The target is the pyocin activator protein PrtN from Chromobacteriaceae.

Target sequence: MSKTEWLLMARYQTPSIPLATVCEEHFGLTEHEANRAASRNKLPVPTYRVGESKRSPRHIHINDLAALIDRRHAEAQRSWRTSQV

Starting nanobody binder, numbered sequentially along the chain: QVQLVESGGGLVQAGGSLRLSCAASGFTGPIALVYWYRQAPGKEREWVAAILTKTGQTRYADSVKGRFTISRDNAKNTVYLQMNSLKPEDTAVYYCNVVEVSKSRRLSEYWGQGTQVTVSA

Computed backbone of the complex, before any changes:
Amino acid sequence: MSKTEWLLMARYQTPSIPLATVCEEHFGLTEHEANRAASRNKLPVPTYRVGESKRSPRHIHINDLAALIDRRHAEAQRSWRTSQV
Amino acid sequence: QVQLVESGGGLVQAGGSLRLSCAASGFTGPIALVYWYRQAPGKEREWVAAILTKTGQTRYADSVKGRFTISRDNAKNTVYLQMNSLKPEDTAVYYCNVVEVSKSRRLSEYWGQGTQVTVSA
């Protein structure tokens, strides 16, 4: 388990996180906007439904959220170093 | 009021063992993570071990793998660091660092006062 996964697990206490719980903080979207983006495959991580109904809540997996955070961090570090000439 | 009390430090000969305890009280939310750190004189504080309290998953610094074991007693709300095969380079003040998670999923970090471990040659 990566360091980022450890901190996310500490914060959310579950490996499968409701999209509504994280959409504003991690994606800058309201729940409605996040669900629309998910239905169009426009979110930066995969989503899945917990139940069989298309009305069941969408979730994201903590591994995918952690990978996204780490990628964005790595990209930001590279860009920041380049600007420090 | 949140309190963390480390205990179990002391003087021990190289090759010996000690068991450190971190007793936690006064928390209103679940404890999510516990870390052990150490700080030798003139050095920066370094991470030693971690436990994720819900799953029991553990991690260790390479310098202590196979020698140190972190564990938790849920009934006593206490975390332990079992230190075996101690070396003089393990000499440091050992601190527990507890991470609480609130209902709003905010993380709050707390530190103990530290307990001295001295390993003589």
């Amino acid at each position: 388990m990566s360091k980022t996964e450890w901190l996310l697990m500490a914060r959310y206490q579950t490996p499968s996180i409701p999209l509504a719980t994280v959409c504003e903080e991690h994606f800058g979207l309201t729940e409605h906007e996040a669900n629309r983006a998910a239905s169009r495959n426009k979110l930066p991580v995969p989503t899945y439904r917990v139940g069989e109904s298309k009305r069941s809540p969408r979730h994201i997996h903590i591994n995918d959220l952690a990978a996204l955070i780490d990628r964005r961090h790595a990209e930001a570090q590279r860009s920041w170093r380049t600007s420090q000439v | 009021q949140v309190q963390l009390v480390e205990s179990g430090g002391g003087l021990v000969q190289a090759g010996g063992s000690l068991r450190l305890s971190c007793a936690a009280s006064g928390f209103t939310g679940p404890i999510a993570l516990v870390y052990w750190y150490r700080q030798a004189p003139g050095k920066e504080r370094e991470w030693v071990a971690a436990i994720l309290t819900k799953t029991g998953q553990t991690r260790y610094a390479d310098s202590v793998k196979g020698r140190f074991t972190i564990s938790r007693d849920n009934a006593k709300n206490t975390v332990y660091l079992q230190m075996n095969s101690l070396k003089p380079e393990d000499t440091a003040v050992y601190y527990c660092n507890v991470v609480e998670v609130s209902k709003s999923r905010r993380l709050s970090e707390y530190w103990g006062q530290g307990t001295q471990v001295t390993v003589s040659a």

All structures and outcomes here are computed predictions, untested by experiment.

Q: Suppose the binder takes serine in place of Arg59 and arginine in place of Val101. Is that an upgrade?

A: Yes, a predicted upgrade. In CDR3, Val101 only packs against the target's Arg11 and Gln13. Arginine does the same and adds hydrogen bonds to the backbone of the target's Ala10 and Arg11, which plausibly drives the gain, though neither substitution is tested alone. In CDR2, Ser59 keeps contact with the target's Trp6 but loses the bond to Met1. Binder Gln57 now meets Trp6, while Leu52 leaves Met1 and Lys54 loses its bond to Gln13. This design becomes the reference, the one to beat.

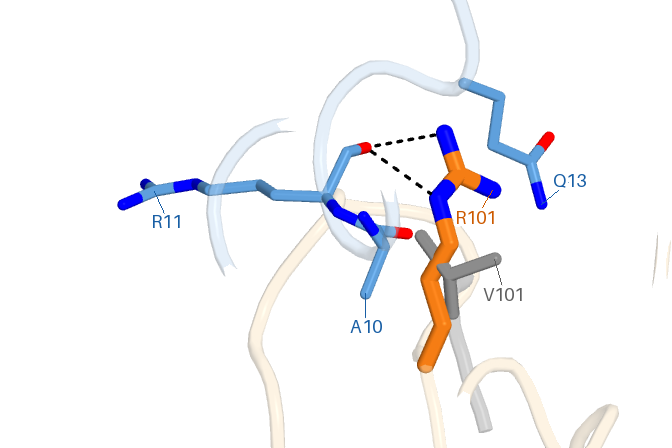
Arginine (orange) in place of binder Val101 (gray), with target Ala10, Arg11 and Gln13 (blue). Throughout, dashed lines are the polar contacts of just the one model drawn; the text follows the consensus of the predictions, so the two can differ.

Q: With tyrosine in place of Lys54, how does the binder fare against the reference?

A: Likely on par. This CDR2 lysine rests against the target's Gln13, and tyrosine touches both Gln13 and Met9. The extra contact brings no evident benefit, so lysine stays.

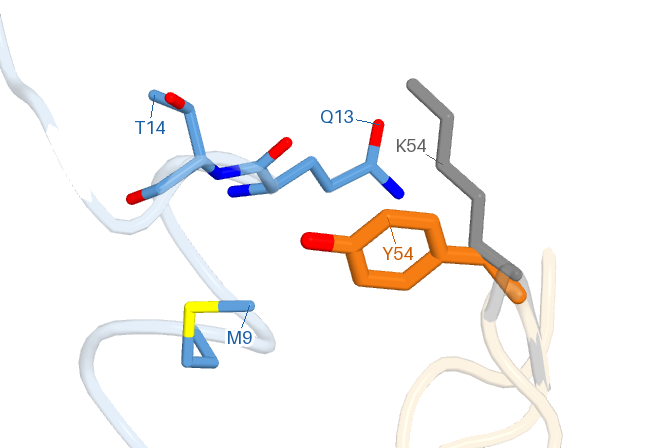
Tyrosine in place of binder Lys54, with target Met9, Gln13 and Thr14.

Q: Should aspartate in place of Ala50 and serine in place of Arg101 go into affinity maturation?

A: No; they are predicted to undermine binding. The design has no reliable placement on the target, so its contacts are unknown. Aspartate brings a charge where CDR2's Ala50 meets the target's Trp6, and serine is probably too short to make arginine's backbone bonds. Either could be responsible, and both are dropped.

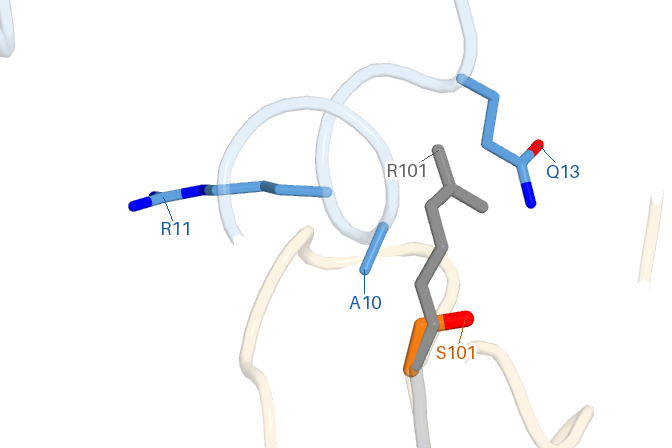
Serine in place of binder Arg101, laid onto the reference pose, with target Ala10, Arg11 and Gln13.

Q: With serine in place of Lys54 and leucine in place of Gln57, does binding go down?

A: No, predicted binding stays level. Ser54 only grazes the target's Gln13, while Leu57 lies against the target's Trp6 as glutamine does. Both CDR2 positions seem tolerant, and the reference stands.

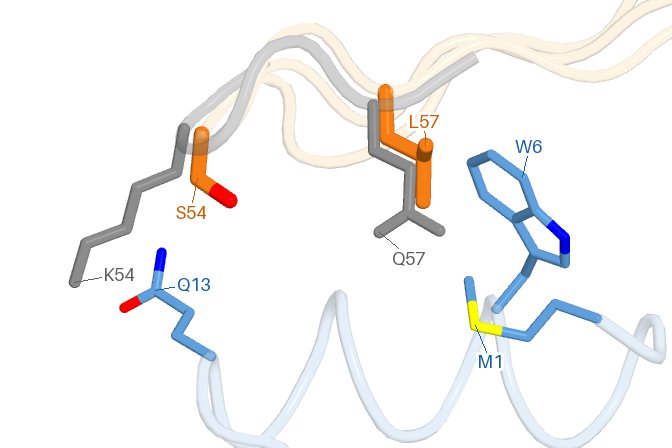
Leucine in place of binder Gln57 and serine in place of Lys54, with target Met1, Trp6 and Gln13.

Q: What happens when the binder carries asparagine in place of Tyr35 and tyrosine in place of Arg101?

A: Predicted binding deteriorates sharply, and no dependable pose emerges. In the reference, CDR1's Tyr35 brushes the target's Lys3, Trp6 and Leu7. Asparagine removes the ring from this largely nonpolar spot, and Tyr101 lacks arginine's array of hydrogen-bond donors. Both may matter; neither is kept.

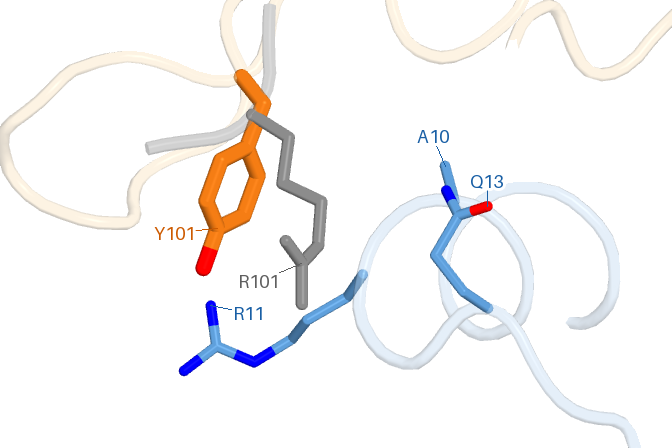
Tyrosine in place of binder Arg101, with target Ala10, Arg11 and Gln13.

Q: Is binding stronger or weaker with glycine in place of Tyr35?

A: Weaker, by prediction, with no trustworthy pose. Tyrosine's light contacts with the target's Lys3, Trp6 and Leu7 hardly explain this. Its bulk may fill space or support neighboring binder side chains, which glycine cannot do. Tyr35 stays.

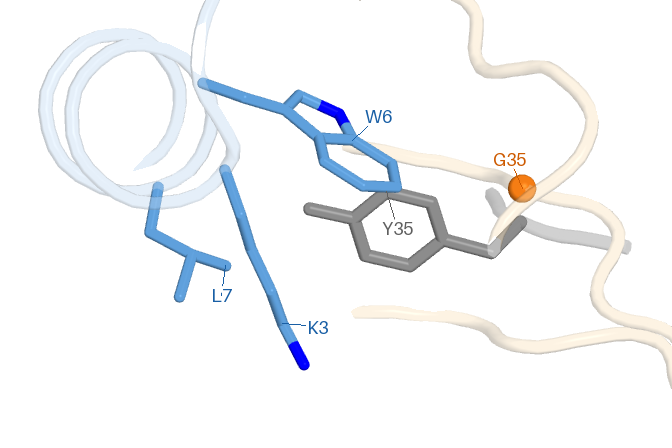
Glycine in place of binder Tyr35, with target Lys3, Trp6 and Leu7.

Q: Suppose someone puts arginine in place of Lys54. Would that be an upgrade?

A: No, the prediction is more of a wash. Arginine keeps the positive charge and the contact with the target's Gln13, and adds a hydrogen bond to that residue's backbone. The bond may merely replace one to water, and the reference is unchanged.

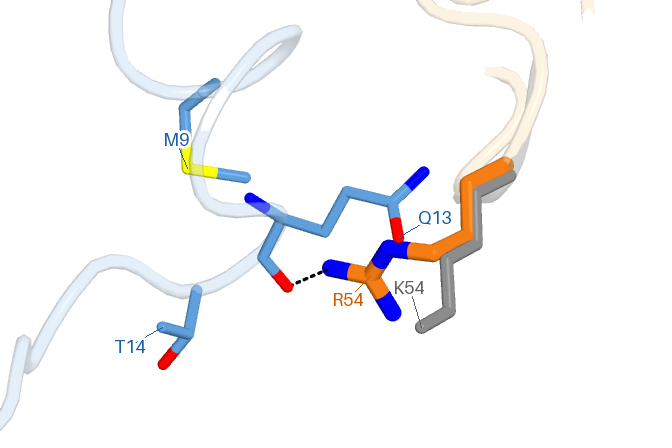
Arginine in place of binder Lys54, with target Met9, Gln13 and Thr14.

Q: Were the binder to carry methionine in place of Leu33, how would it compare with the reference?

A: Likely far worse. Leu33 in CDR1 sits against the target's Trp6 and Ala10, whereas the methionine design finds no convincing pose. Both side chains are hydrophobic, so leucine's compact, branched shape is probably what counts. It stays.

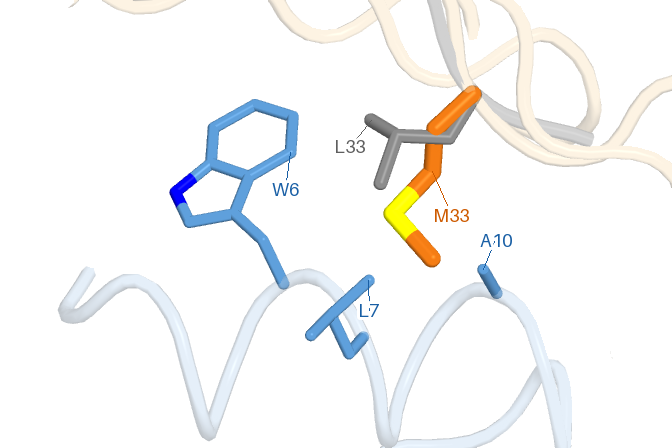
Methionine in place of binder Leu33, laid onto the reference pose, with target Trp6, Leu7 and Ala10.

Q: Should phenylalanine in place of Tyr35 and tyrosine in place of Lys54 go forward?

A: Yes; together they boost predicted binding. Without the hydroxyl, the ring at 35 goes from brushing the target to packing against its Lys3 and Trp6. Tyr54 keeps contact with the target's Gln13 and bonds to the backbone of Gln13 and Thr14. Binder Val99 also reaches the target's Leu7, and Glu109 forms a salt bridge with Lys3. Tyr54 alone made no difference earlier, which points to Phe35 or the combination. This is the new reference.

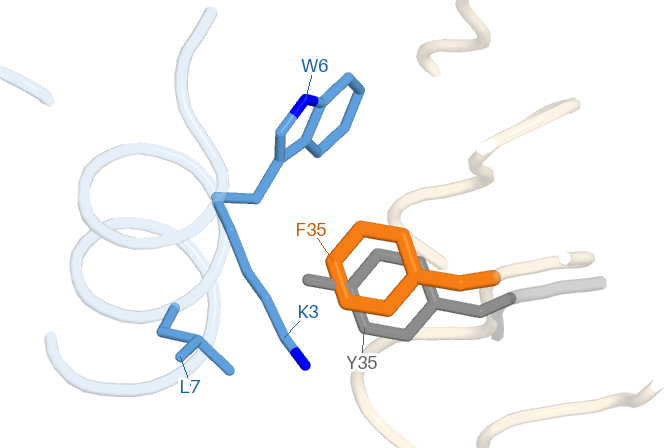
Phenylalanine in place of binder Tyr35, with target Lys3, Trp6 and Leu7.

Q: With tryptophan in place of Tyr54 and asparagine in place of Leu107, does binding go down?

A: Yes, predicted binding falls steeply, leaving no reliable pose. Leu107 in CDR3 covers the target's Leu7, Ala10 and Arg11, a surface that polar asparagine probably suits poorly. Tryptophan also removes the hydroxyl at 54 and adds bulk. The effects cannot be separated, and both substitutions are discarded.

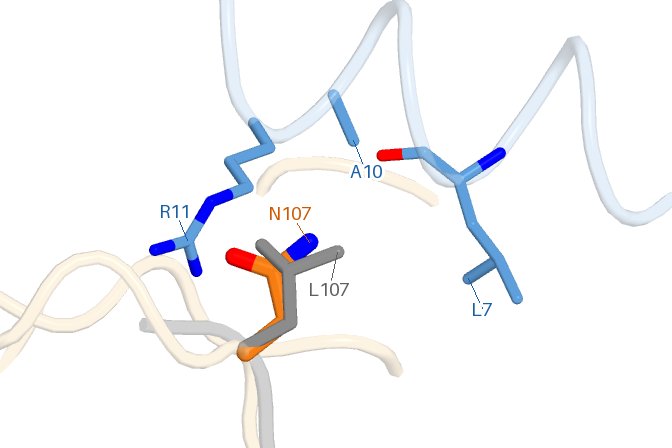
Asparagine in place of binder Leu107, with target Leu7, Ala10 and Arg11.

Q: What happens to binding with leucine in place of Thr55?

A: It probably stays level. Neither side chain at this CDR2 position touches the target consistently, so the added hydrophobic surface seems to go unused. Threonine remains.

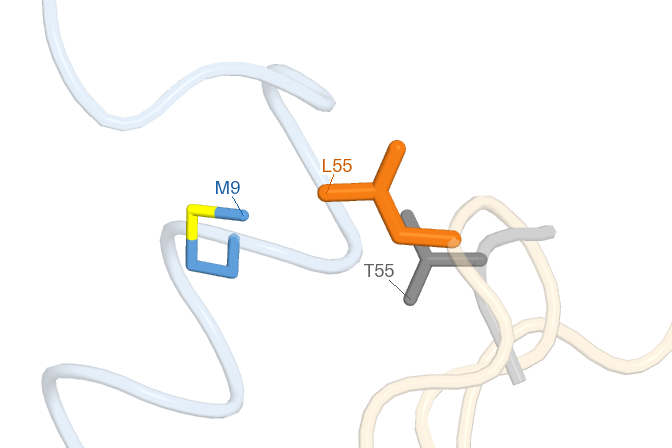
Leucine in place of binder Thr55, with target Met9.

Q: Stronger or weaker: which word fits the design with valine in place of Gln57?

A: Neither; predicted binding is about equal. Glutamine leans on the target's Trp6, and the shorter valine scarcely reaches it. As the earlier leucine also suggests, little seems to depend on this side chain. Gln57 stays.

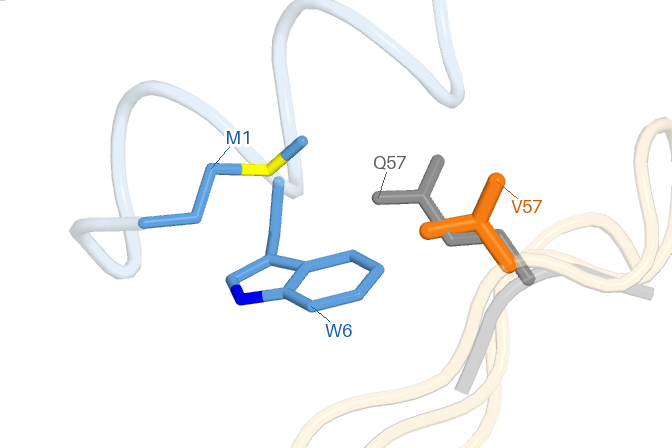
Valine in place of binder Gln57, with target Met1 and Trp6.

Q: Suppose the binder takes methionine in place of Leu52 and asparagine in place of Arg101. Is that an upgrade?

A: No, a large predicted downgrade. Met52 in CDR2 keeps leucine's contacts with the target's Trp6, Met9 and Ala10. Asn101, however, loses the backbone bonds to Ala10 and Arg11 and only skims Gln13. That makes it the likelier cause, though methionine is not cleared. Neither is kept.

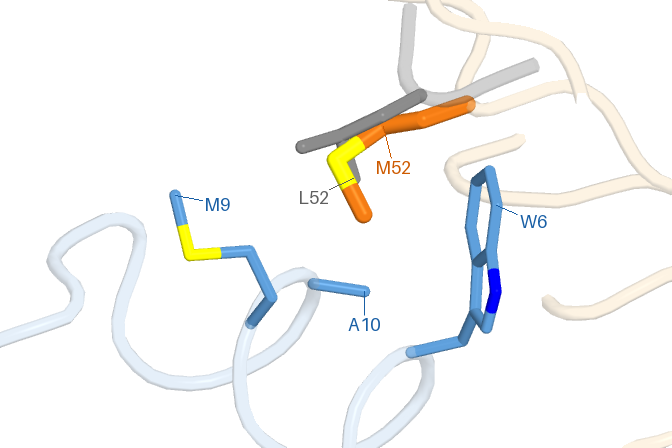
Methionine in place of binder Leu52, with target Trp6, Met9 and Ala10.

Q: With aspartate in place of Arg101, how does the binder fare against the reference?

A: Likely worse. Short and negatively charged, aspartate cannot donate hydrogen bonds to the backbone carbonyls of the target's Ala10 and Arg11, and it hardly reaches Gln13. Binder Ala32 also loses contact with Ala10, Tyr54 its bond to Gln13, and Arg105 its contact with the target's Tyr12. This single substitution suggests that Arg101 steadies the surrounding interface, and arginine stays.

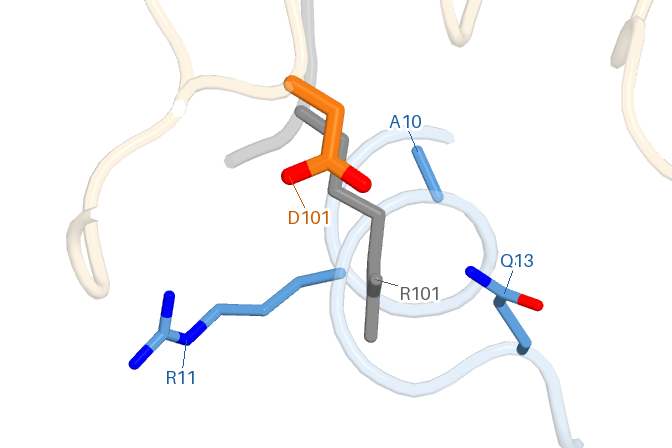
Aspartate in place of binder Arg101, with target Ala10, Arg11 and Gln13.

Q: Should isoleucine in place of Leu33 and arginine in place of Tyr54 go into affinity maturation?

A: No; they are predicted to undermine binding severely. Ile33 still meets the target's Trp6 and Ala10 but loses Leu7, which binder Phe35 now touches, and Leu52 slips off Ala10. Arg54 bonds to the backbone of the target's Gln13 but loses the packing there and the bond to Thr14. Since Arg54 was harmless earlier and Met33 was not, isoleucine's different branching is the main suspect. The reference holds.

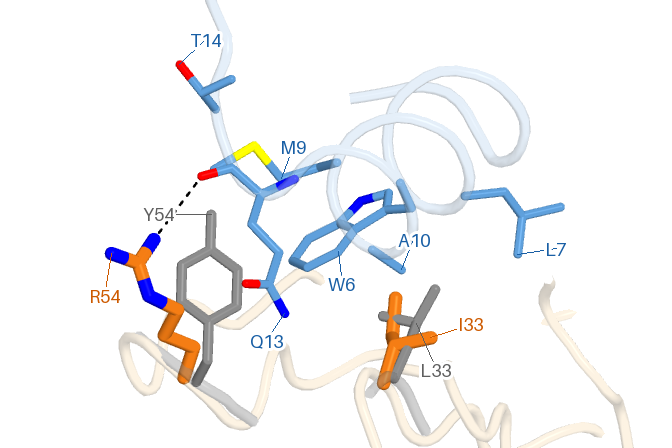
Isoleucine in place of binder Leu33 and arginine in place of Tyr54, with target Trp6, Leu7, Met9, Ala10, Gln13 and Thr14.

Q: With tyrosine in place of Val99, does binding go down?

A: No, predicted binding goes up. Both side chains at this CDR3 position contact the target's Leu7, but the ring may cover it more fully. Binder Arg105 gains packing against the target's Arg11 as Arg101 loses it. Tyr54's bond to Gln13 and Glu109's salt bridge to Lys3 disappear too, so the contacts alone do not explain the gain. This design becomes the reference.

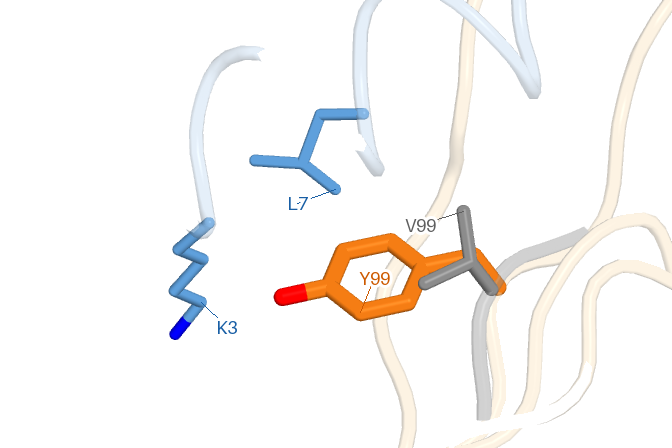
Tyrosine in place of binder Val99, with target Lys3 and Leu7.

Q: What happens when this reference carries leucine in place of Thr55?

A: Binding probably stays level. As before, neither residue makes lasting contact with the target, and threonine is retained.

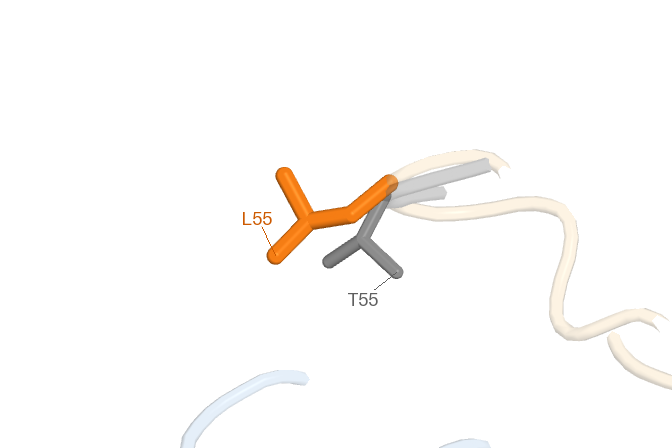
Leucine in place of binder Thr55, with no target residue close enough to draw.

Q: Is binding stronger or weaker with leucine in place of Tyr54 and phenylalanine in place of Arg101?

A: Much weaker, by prediction. Leu54 keeps the contact with the target's Gln13. Phe101 lies against the target's Ala10, Arg11 and Gln13, but its ring cannot make arginine's hydrogen bonds. Binder Ala32 and Leu107 also lose Ala10, and Arg105 stops packing against Arg11. Packing at 101 seems a poor replacement for those bonds, although Leu54 may contribute. Both are dropped.

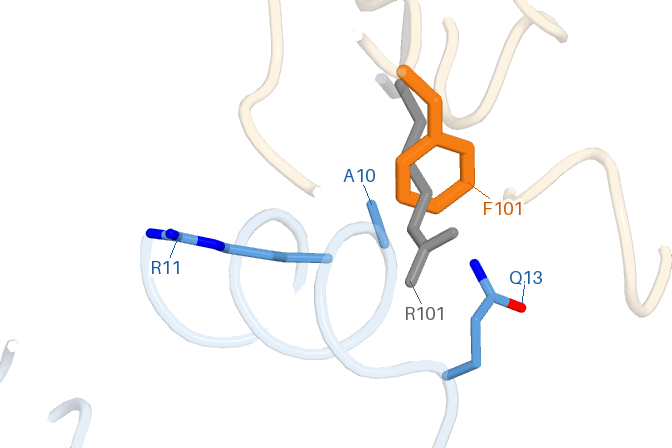
Phenylalanine in place of binder Arg101, with target Ala10, Arg11 and Gln13.

The best design overall carries Phe35, Tyr54, Ser59, Tyr99 and Arg101. It is predicted to bind far better than the starting binder, with moderate confidence in the modelled interface.

Final sequence: QVQLVESGGGLVQAGGSLRLSCAASGFTGPIALVFWYRQAPGKEREWVAAILTYTGQTSYADSVKGRFTISRDNAKNTVYLQMNSLKPEDTAVYYCNVYERSKSRRLSEYWGQGTQVTVSA

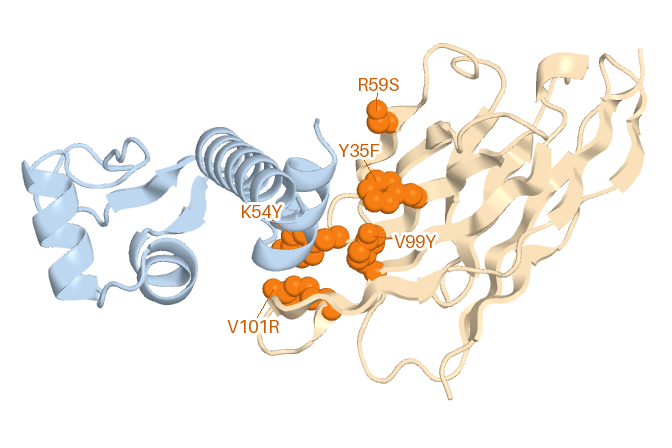
The final complex, with the target pale blue, the binder pale orange and the substituted side chains as orange spheres.

The predictions favor a binder that fits closely over the helical Trp6, Leu7, Met9 and Ala10 of the target. Leucine is preferred at binder position 33, phenylalanine at 35 and tyrosine at 99. Ala32, Ala50, Leu52 and Leu107 complete this mostly nonpolar surface, though none is tested alone. Beside it, the predictions favor a long hydrogen-bond donor, arginine, at 101 to reach the backbone of the target's Ala10 and Arg11, while binder Arg105 lies against Arg11 and Tyr12.

Binder positions 54 and 57 tolerate several side chains, and 55 offers no steady contact. The predictions argue against replacing Arg101, reshaping Leu33 even conservatively, or removing the ring at 35. Less certainly, they also disfavor a charge at 50 and a polar side chain at 107.